Reshaping a minibinder for a Lentzea Pleckstrin homology domain protein

The target is a bacterial Pleckstrin homology domain-containing protein from Lentzea, or possibly one domain of it: MAKTEVHDGRLVVEFTAWERIFTWRRRLEVPLEAIKAVRREPHPFLTPHGVRIAGAEVAGVGKAGIWRGRRGRQLVAVRSGRTAVWVVTEGYGEVLVTAPDDVIAALEAVT

The starting design is a minibinder of 74 residues: MRITLQDLLDFIREMKEPSDEDPNPRFVKSFARELGRVIRNVRLSPADRQAIEAEIRRLFDGGDAAAILAFVRQ

This is the structural model for those sequences.
Amino acid sequence: MAKTEVHDGRLVVEFTAWERIFTWRRRLEVPLEAIKAVRREPHPFLTPHGVRIAGAEVAGVGKAGIWRGRRGRQLVAVRSGRTAVWVVTEGYGEVLVTAPDDVIAALEAVT
Amino acid sequence: MRITLQDLLDFIREMKEPSDEDPNPRFVKSFARELGRVIRNVRLSPADRQAIEAEIRRLFDGGDAAAILAFVRQ
């Protein structure tokens, strides 16, 4: 499962091996000031919407990769049965990642 | 990004990590399909392929391993 935290004024996501294969990156850092909207997603495996550009869906495990929706690219790293956070950014696209409740609450507080 | 043998081995191992979810009956087929798709795009040496197949046999029970190997060998 990707490790997600708020650290030094940034949202930081460290991807696992299979997530790196499909997201084409080891790490994402988003300045908190670039975050425009935050939404808790309790059932992220049934979301996202849009077209899978380069991604994987493993039943009972999760989804990882890049989707394209109406507002552009969405970077996805979610685990089945775990709450995720949907984050709209300026300059970094949309991000949908599994995260601990305290991290999601911290992100909600800044918007 | 260049996908390495280690990346593929770590992918396989990660699929066997403990989970809070109940077993999903579609897991093996969906995993096998995704792994097979990645492997077809990487062009593995015979030694690398043997290492991947050995790891699948080590981690998965016989029927599941056979199903996964069928997609890997395509």

The site on the target has two hydrophobic patches: W18, I21 and F22 on a helix, and A56, V58 and V61 on strands. The binder meets them with two helices, the first supplying F11, E14 and M15, the second F27, E34 and V38. All structures here are computed, and the binding outcomes are predicted from them rather than measured. Each candidate makes several changes to the best binder so far, the baseline, and is compared with it.

What is the expected affinity change for M to W at position 1, D to Q at position 7 and F to Y at position 11? A large decrease. In the baseline these residues cover the target's W18, R20, I21, F22 and W24. The candidate cannot be placed reliably, so no new contacts show whether the added bulk, lost charge or extra hydroxyl matters.

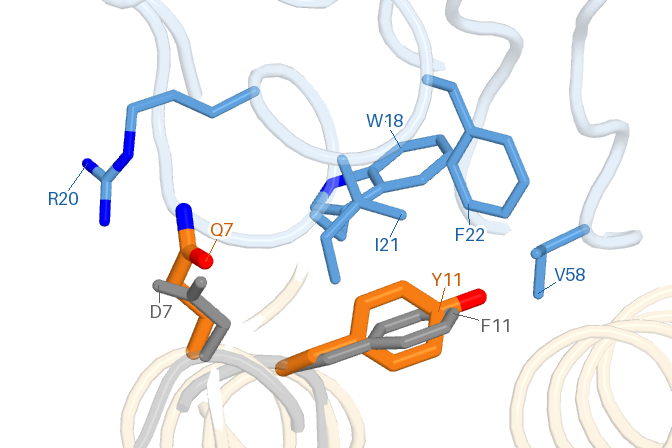
F to Y at position 11 and D to Q at position 7, overlaid on the baseline pose, with old side chains gray, new ones orange and target residues including W18, I21 and F22 blue. Dashes in these pictures mark polar contacts in a single prediction; the text goes by what most predictions agree on, which may be fewer bonds.

What do M to F at position 1, E to P at position 21 and R to P at position 37 do to predicted binding? They weaken it greatly. The binder's F1 lies against target W24, R25 and R26, while binder D7, D10 and M15 lose contacts with the target helix. Neither proline keeps its predecessor's backbone hydrogen bond to the target. Both fall in helices, which proline tends to distort, perhaps explaining the shift.

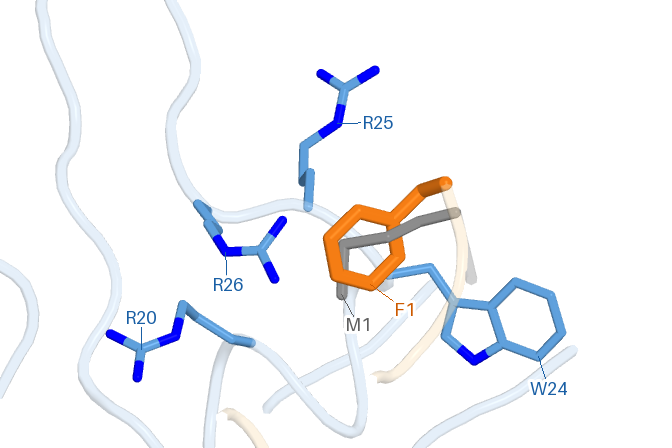
M to F at position 1 near target R20, W24, R25 and R26, with the old binder overlaid on the new pose.

Are F to T at position 11, E to T at position 21 and R to L at position 37 expected to improve, impair or maintain binding? They likely impair it severely, and no dependable pose emerges. The binder's F11 spans target W18, I21 and F22, a surface that small, polar threonine probably cannot cover, though the other changes may contribute.

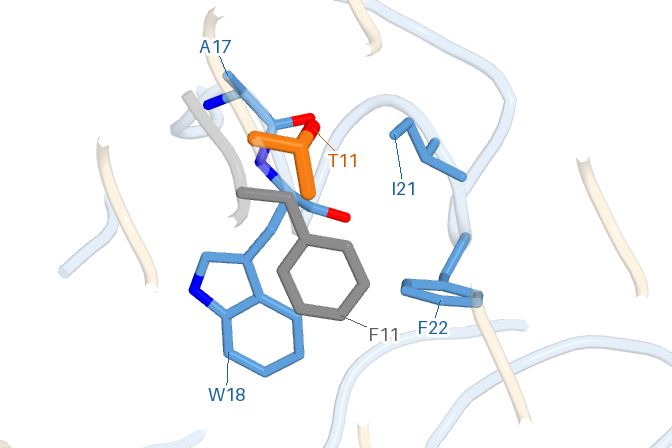
F to T at position 11, beside target A17, W18, I21 and F22.

Do D to L at position 10, E to S at position 14 and M to L at position 15 leave predicted binding intact? No, they impair it badly, leaving the binder's placement uncertain. Its E14 forms hydrogen bonds to target T16 and the W18 backbone, plus a salt bridge to target R79. Serine, short and uncharged, seems a poor substitute, and leucine may also disturb the packing of binder M15 between the two patches.

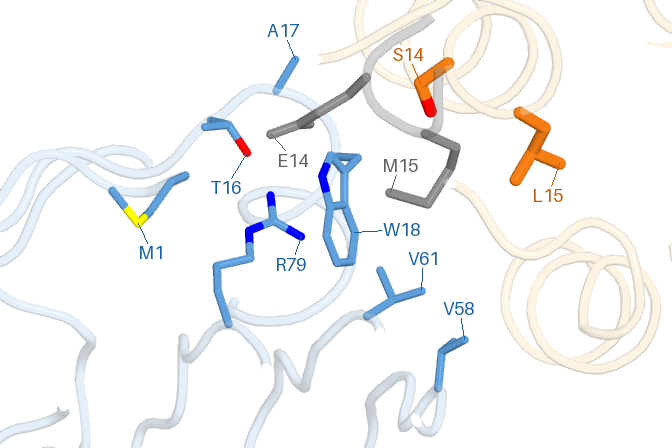
E to S at position 14 and M to L at position 15, with target T16, W18, V58, V61 and R79.

Is predicted binding better after R to A at position 26, F to K at position 27 and E to D at position 34, or not? It is much worse. The binder's F27 rests on target V58 and V61, whereas lysine keeps only V61, and the shorter binder D34 loses the salt bridge to target R52. Replacing a ring with a charge beside two valines is one plausible cost.

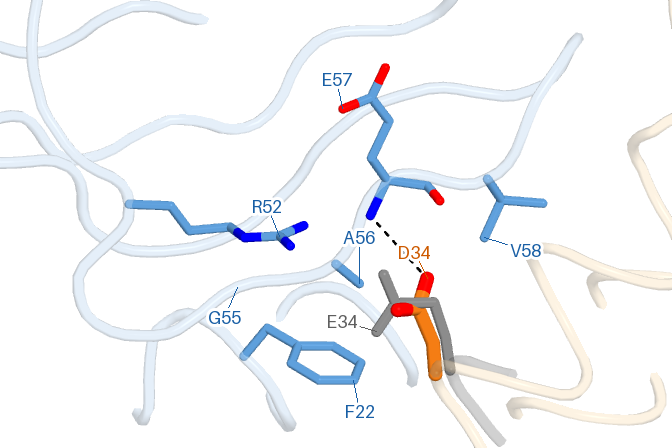
E to D at position 34, near target R52, A56 and E57.

How is affinity expected to move with M to F at position 1, E to K at position 21 and R to S at position 37? It increases. The binder's F1 adds target I21 to its contacts with R20 and W24, and binder P18 now meets target V61. Binder K21 and S37 make no lasting contact, and binder D20 loses its salt bridge to target R82. The gain may reflect broader packing or the removal of a positive charge near target R52. All three changes enter the baseline.

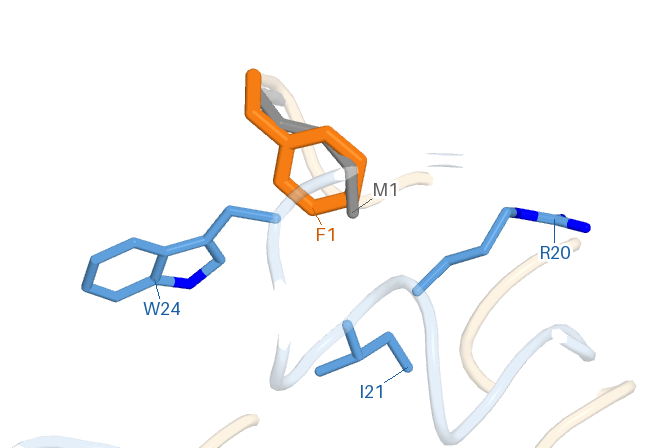
M to F at position 1, beside target R20, I21 and W24.

What do P to A at position 18, D to E at position 22 and N to S at position 24 do to modelled binding? Nothing notable. Alanine still touches target V61, while the two loop residues let go of target A59, G60 and S80, suggesting that these loop contacts contribute little. The baseline stays as it is.

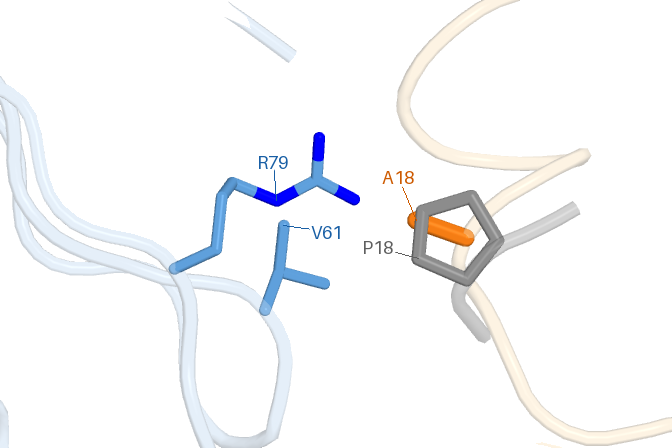
P to A at position 18, with target V61 and R79.

Should we expect D to Y at position 10, N to S at position 24 and F to V at position 31 to improve, impair or maintain binding? They likely impair it greatly, with no trustworthy pose. Serine at 24 is tolerated in the previous candidate, which points toward the other changes. Binder D10 touches target A17 and binder F31 only grazes target V58, so the contacts alone do not explain the loss.

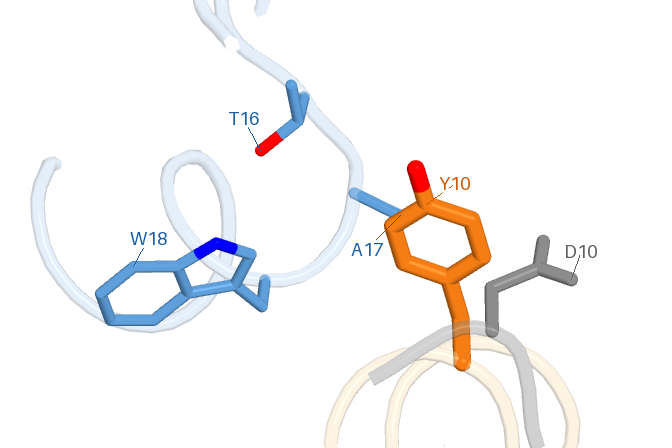
D to Y at position 10, near target T16, A17 and W18.

Does predicted binding survive F to L at position 1, F to M at position 11 and E to Y at position 34? No, it falls sharply, and the complex is unresolved. The changes remove two aromatic rings from the target helix and the charge that pairs with target R52. Any of these could matter.

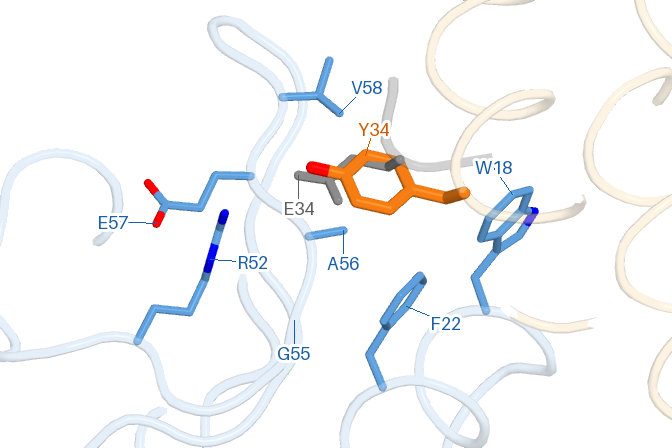
E to Y at position 34, with target F22, R52, A56 and E57.

Is modelled binding better after A to G at position 32, E to A at position 34, V to A at position 38 and N to R at position 41? Better, yes. Where asparagine has no stable contact, binder R41 lies against target I21 and W24 and hydrogen bonds to the I21 backbone. Arginine suits such a spot, with a long stem for packing and a tip that donates hydrogen bonds.

Binder A34 trades glutamate's contacts, including the salt bridge, for packing against target F22, and binder S30 picks up target V58. Binder A38 only brushes the target, G32 stays clear, and F1, D10 and E14 each lose some packing. Smaller side chains may let the second helix settle differently. All four changes are carried forward.

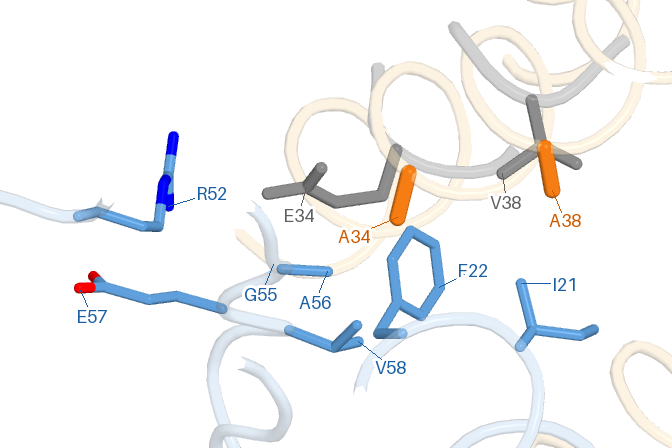
E to A at position 34 and V to A at position 38, with target I21, F22, R52 and A56.

What affinity change is expected from F to G at position 11, E to R at position 14 and F to D at position 27? A large decrease, with no credible pose. Each hydrophobic patch loses a binder ring, and the carboxylate that accepts hydrogen bonds around target T16, A17 and W18 becomes a positively charged donor. All three could be costly.

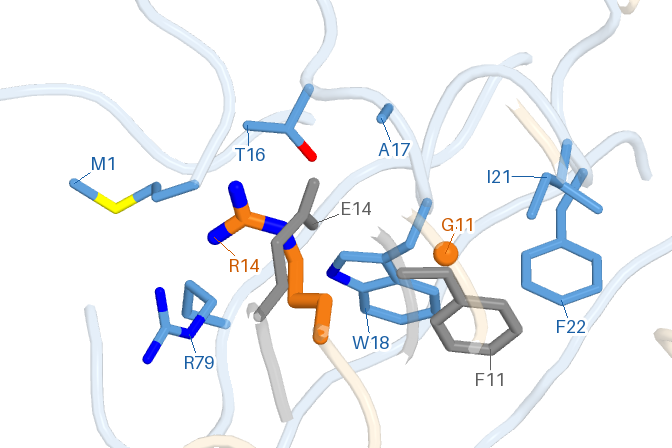
E to R at position 14 and F to G at position 11, near target T16, W18, I21, F22 and R79.

What happens to predicted binding with D to L at position 7, D to E at position 10 and D to S at position 61? It strengthens. Binder L7 gives up a salt bridge to target R20 but packs against both A17 and I21, suggesting that this spot suits an aliphatic side chain. Binder F1 regains target I21, and binder E14 again pairs with target R79. Binder E10 remains marginal and S61 makes no stable contact. This candidate becomes the baseline.

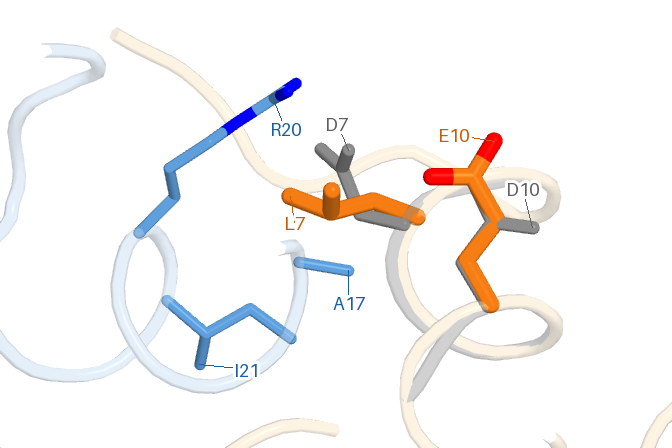
D to L at position 7 and D to E at position 10, beside target A17, R20 and I21.

Are M to F at position 15, D to Q at position 22, F to L at position 27 and A to L at position 38 predicted to improve, impair or maintain binding? They likely impair it heavily, and no placement is convincing. Binder M15 and F27 share target V58 and V61. Their replacements are still hydrophobic, so shape may matter here, or leucine at 38 may crowd target I21 and F22.

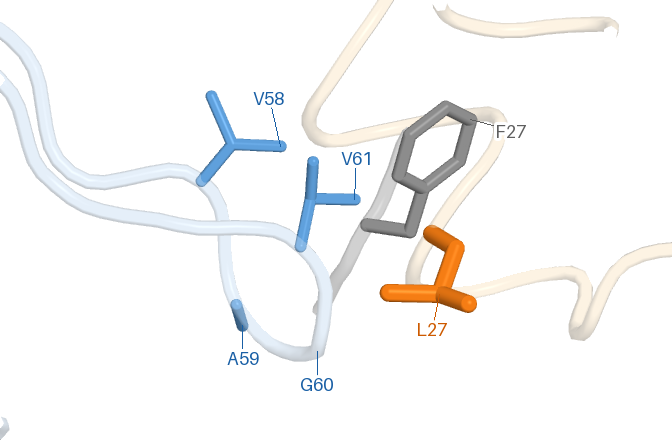
F to L at position 27, with target V58, A59, G60 and V61.

Do E to V at position 14, A to K at position 34 and S to Y at position 37 leave modelled binding intact? No, it drops steeply, without a reliable pose. Valine cannot reproduce the hydrogen bonds or salt bridge of binder E14, and the two larger side chains may fit poorly beside target F22.

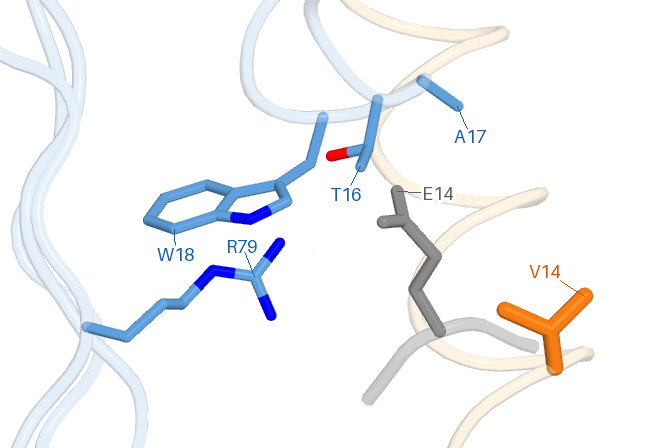
E to V at position 14, overlaid on the baseline pose near target T16, A17, W18 and R79.

Is binding expected to be better after F to E at position 11, E to Y at position 14, A to Y at position 38 and R to V at position 41? No, far worse. The pose is too uncertain to read, but a charge facing target W18, I21 and F22 is probably unfavorable, as is losing the hydrogen bonds of binder E14 and R41.

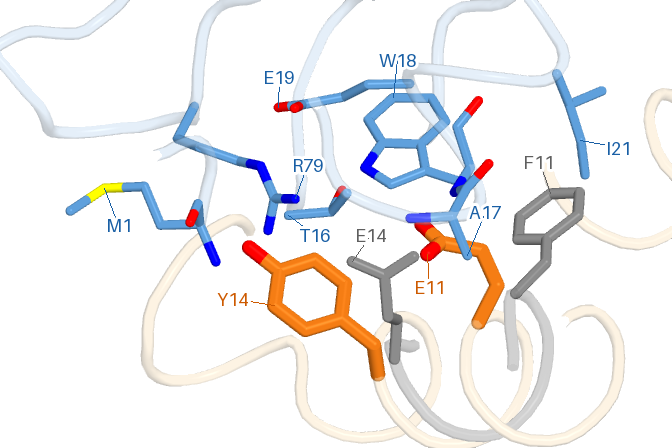
F to E at position 11 and E to Y at position 14, overlaid on the baseline pose near target T16, W18, I21 and R79.

What is the expected affinity change for F to Y at position 11, A to V at position 38 and R to K at position 41? A decrease. Binder Y11 keeps the same packing partners and V38 rests on target I21 and F22. However, binder K41 holds none of arginine's contacts, and binder I3 and A34 lose target I21 and F22, respectively. Positive charge alone may be insufficient at 41, although that change is not isolated.

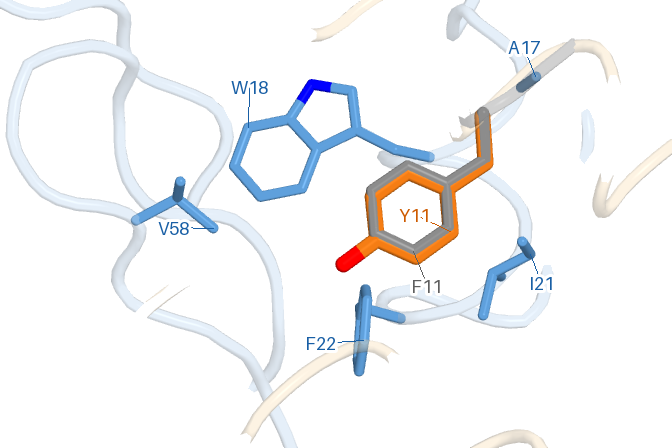
F to Y at position 11, beside target W18, I21 and F22.

What do F to M at position 1, L to F at position 7, L to I at position 8 and N to Q at position 24 do to computed binding? They weaken it greatly. Binder M1 keeps target R20 but loses I21 and W24, while binder F7 exchanges target A17 for R20. Contacts at positions 8 and 24 are unchanged. Binder P18 and A34 also lose packing, so the disturbance appears to spread across the interface.

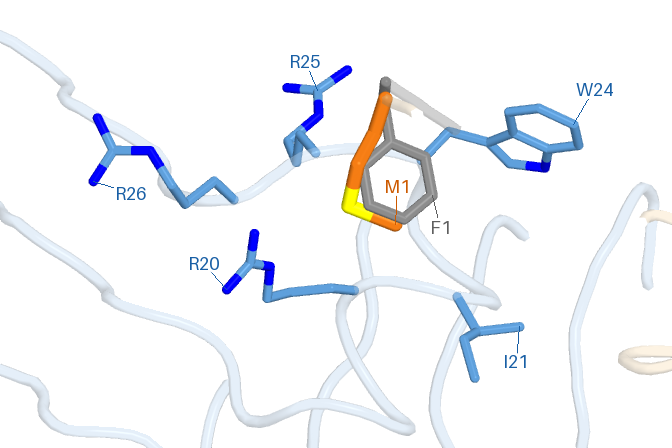
F to M at position 1, with target R20, I21 and W24.

Should L to G at position 7, F to D at position 27 and A to M at position 34 improve, impair or maintain predicted binding? They likely impair it severely, and the binder has no well-defined placement. Glycine removes the side chain covering target A17 and I21, aspartate brings charge toward target V58 and V61, and methionine adds bulk near target F22. Their effects cannot be separated.

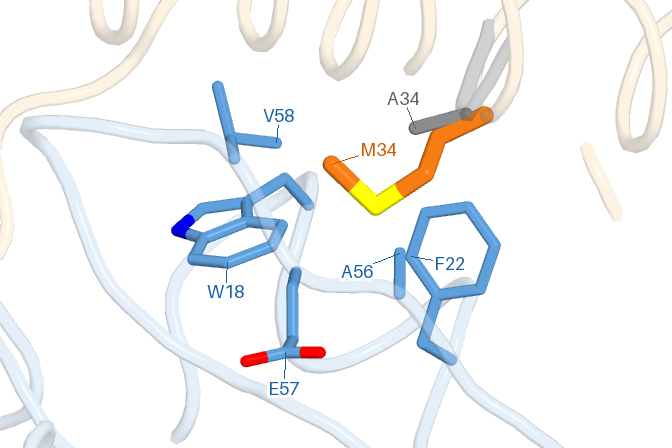
A to M at position 34, overlaid on the baseline pose near target F22, A56 and V58.

The best design overall is the baseline that gains L7, E10 and S61 while retaining F1, K21, G32, A34, S37, A38 and R41. Its interface is modelled with confidence, and it is predicted to bind far better than the start: FRITLQLLLEFIREMKEPSDKDPNPRFVKSFGRALGSAIRRVRLSPADRQAIEAEIRRLFSGGDAAAILAFVRQ

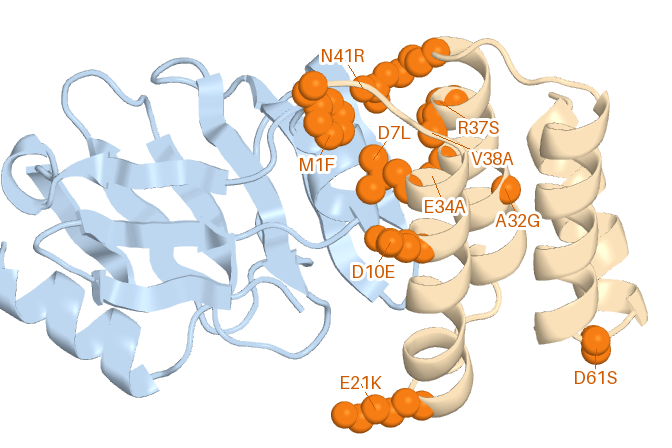
The whole final complex, with the target pale blue, the binder pale orange and side chains that differ from the start as orange spheres.

Against this target, the predictions favor hydrophobic cover over both patches. That means a binder with phenylalanine at 11 on target W18, I21 and F22, methionine at 15 bridging to target V58 and V61, and phenylalanine at 27 on those same valines. Phenylalanine at 1 and leucine at 7 extend the cover around target I21. They also favor two polar anchors: glutamate at 14 for target T16, R79 and the backbone of A17 and W18, and arginine at 41 for the backbone of target I21. Small residues at binder positions 34, 37 and 38 complete the preferred face.

The predictions disfavor candidates that put charge at 11 or 27, replace glutamate at 14, add bulk at 34 or introduce helical prolines, while the salt bridges from binder positions 7 and 34 appear dispensable. Because every candidate combines changes, these preferences are best supported as combinations.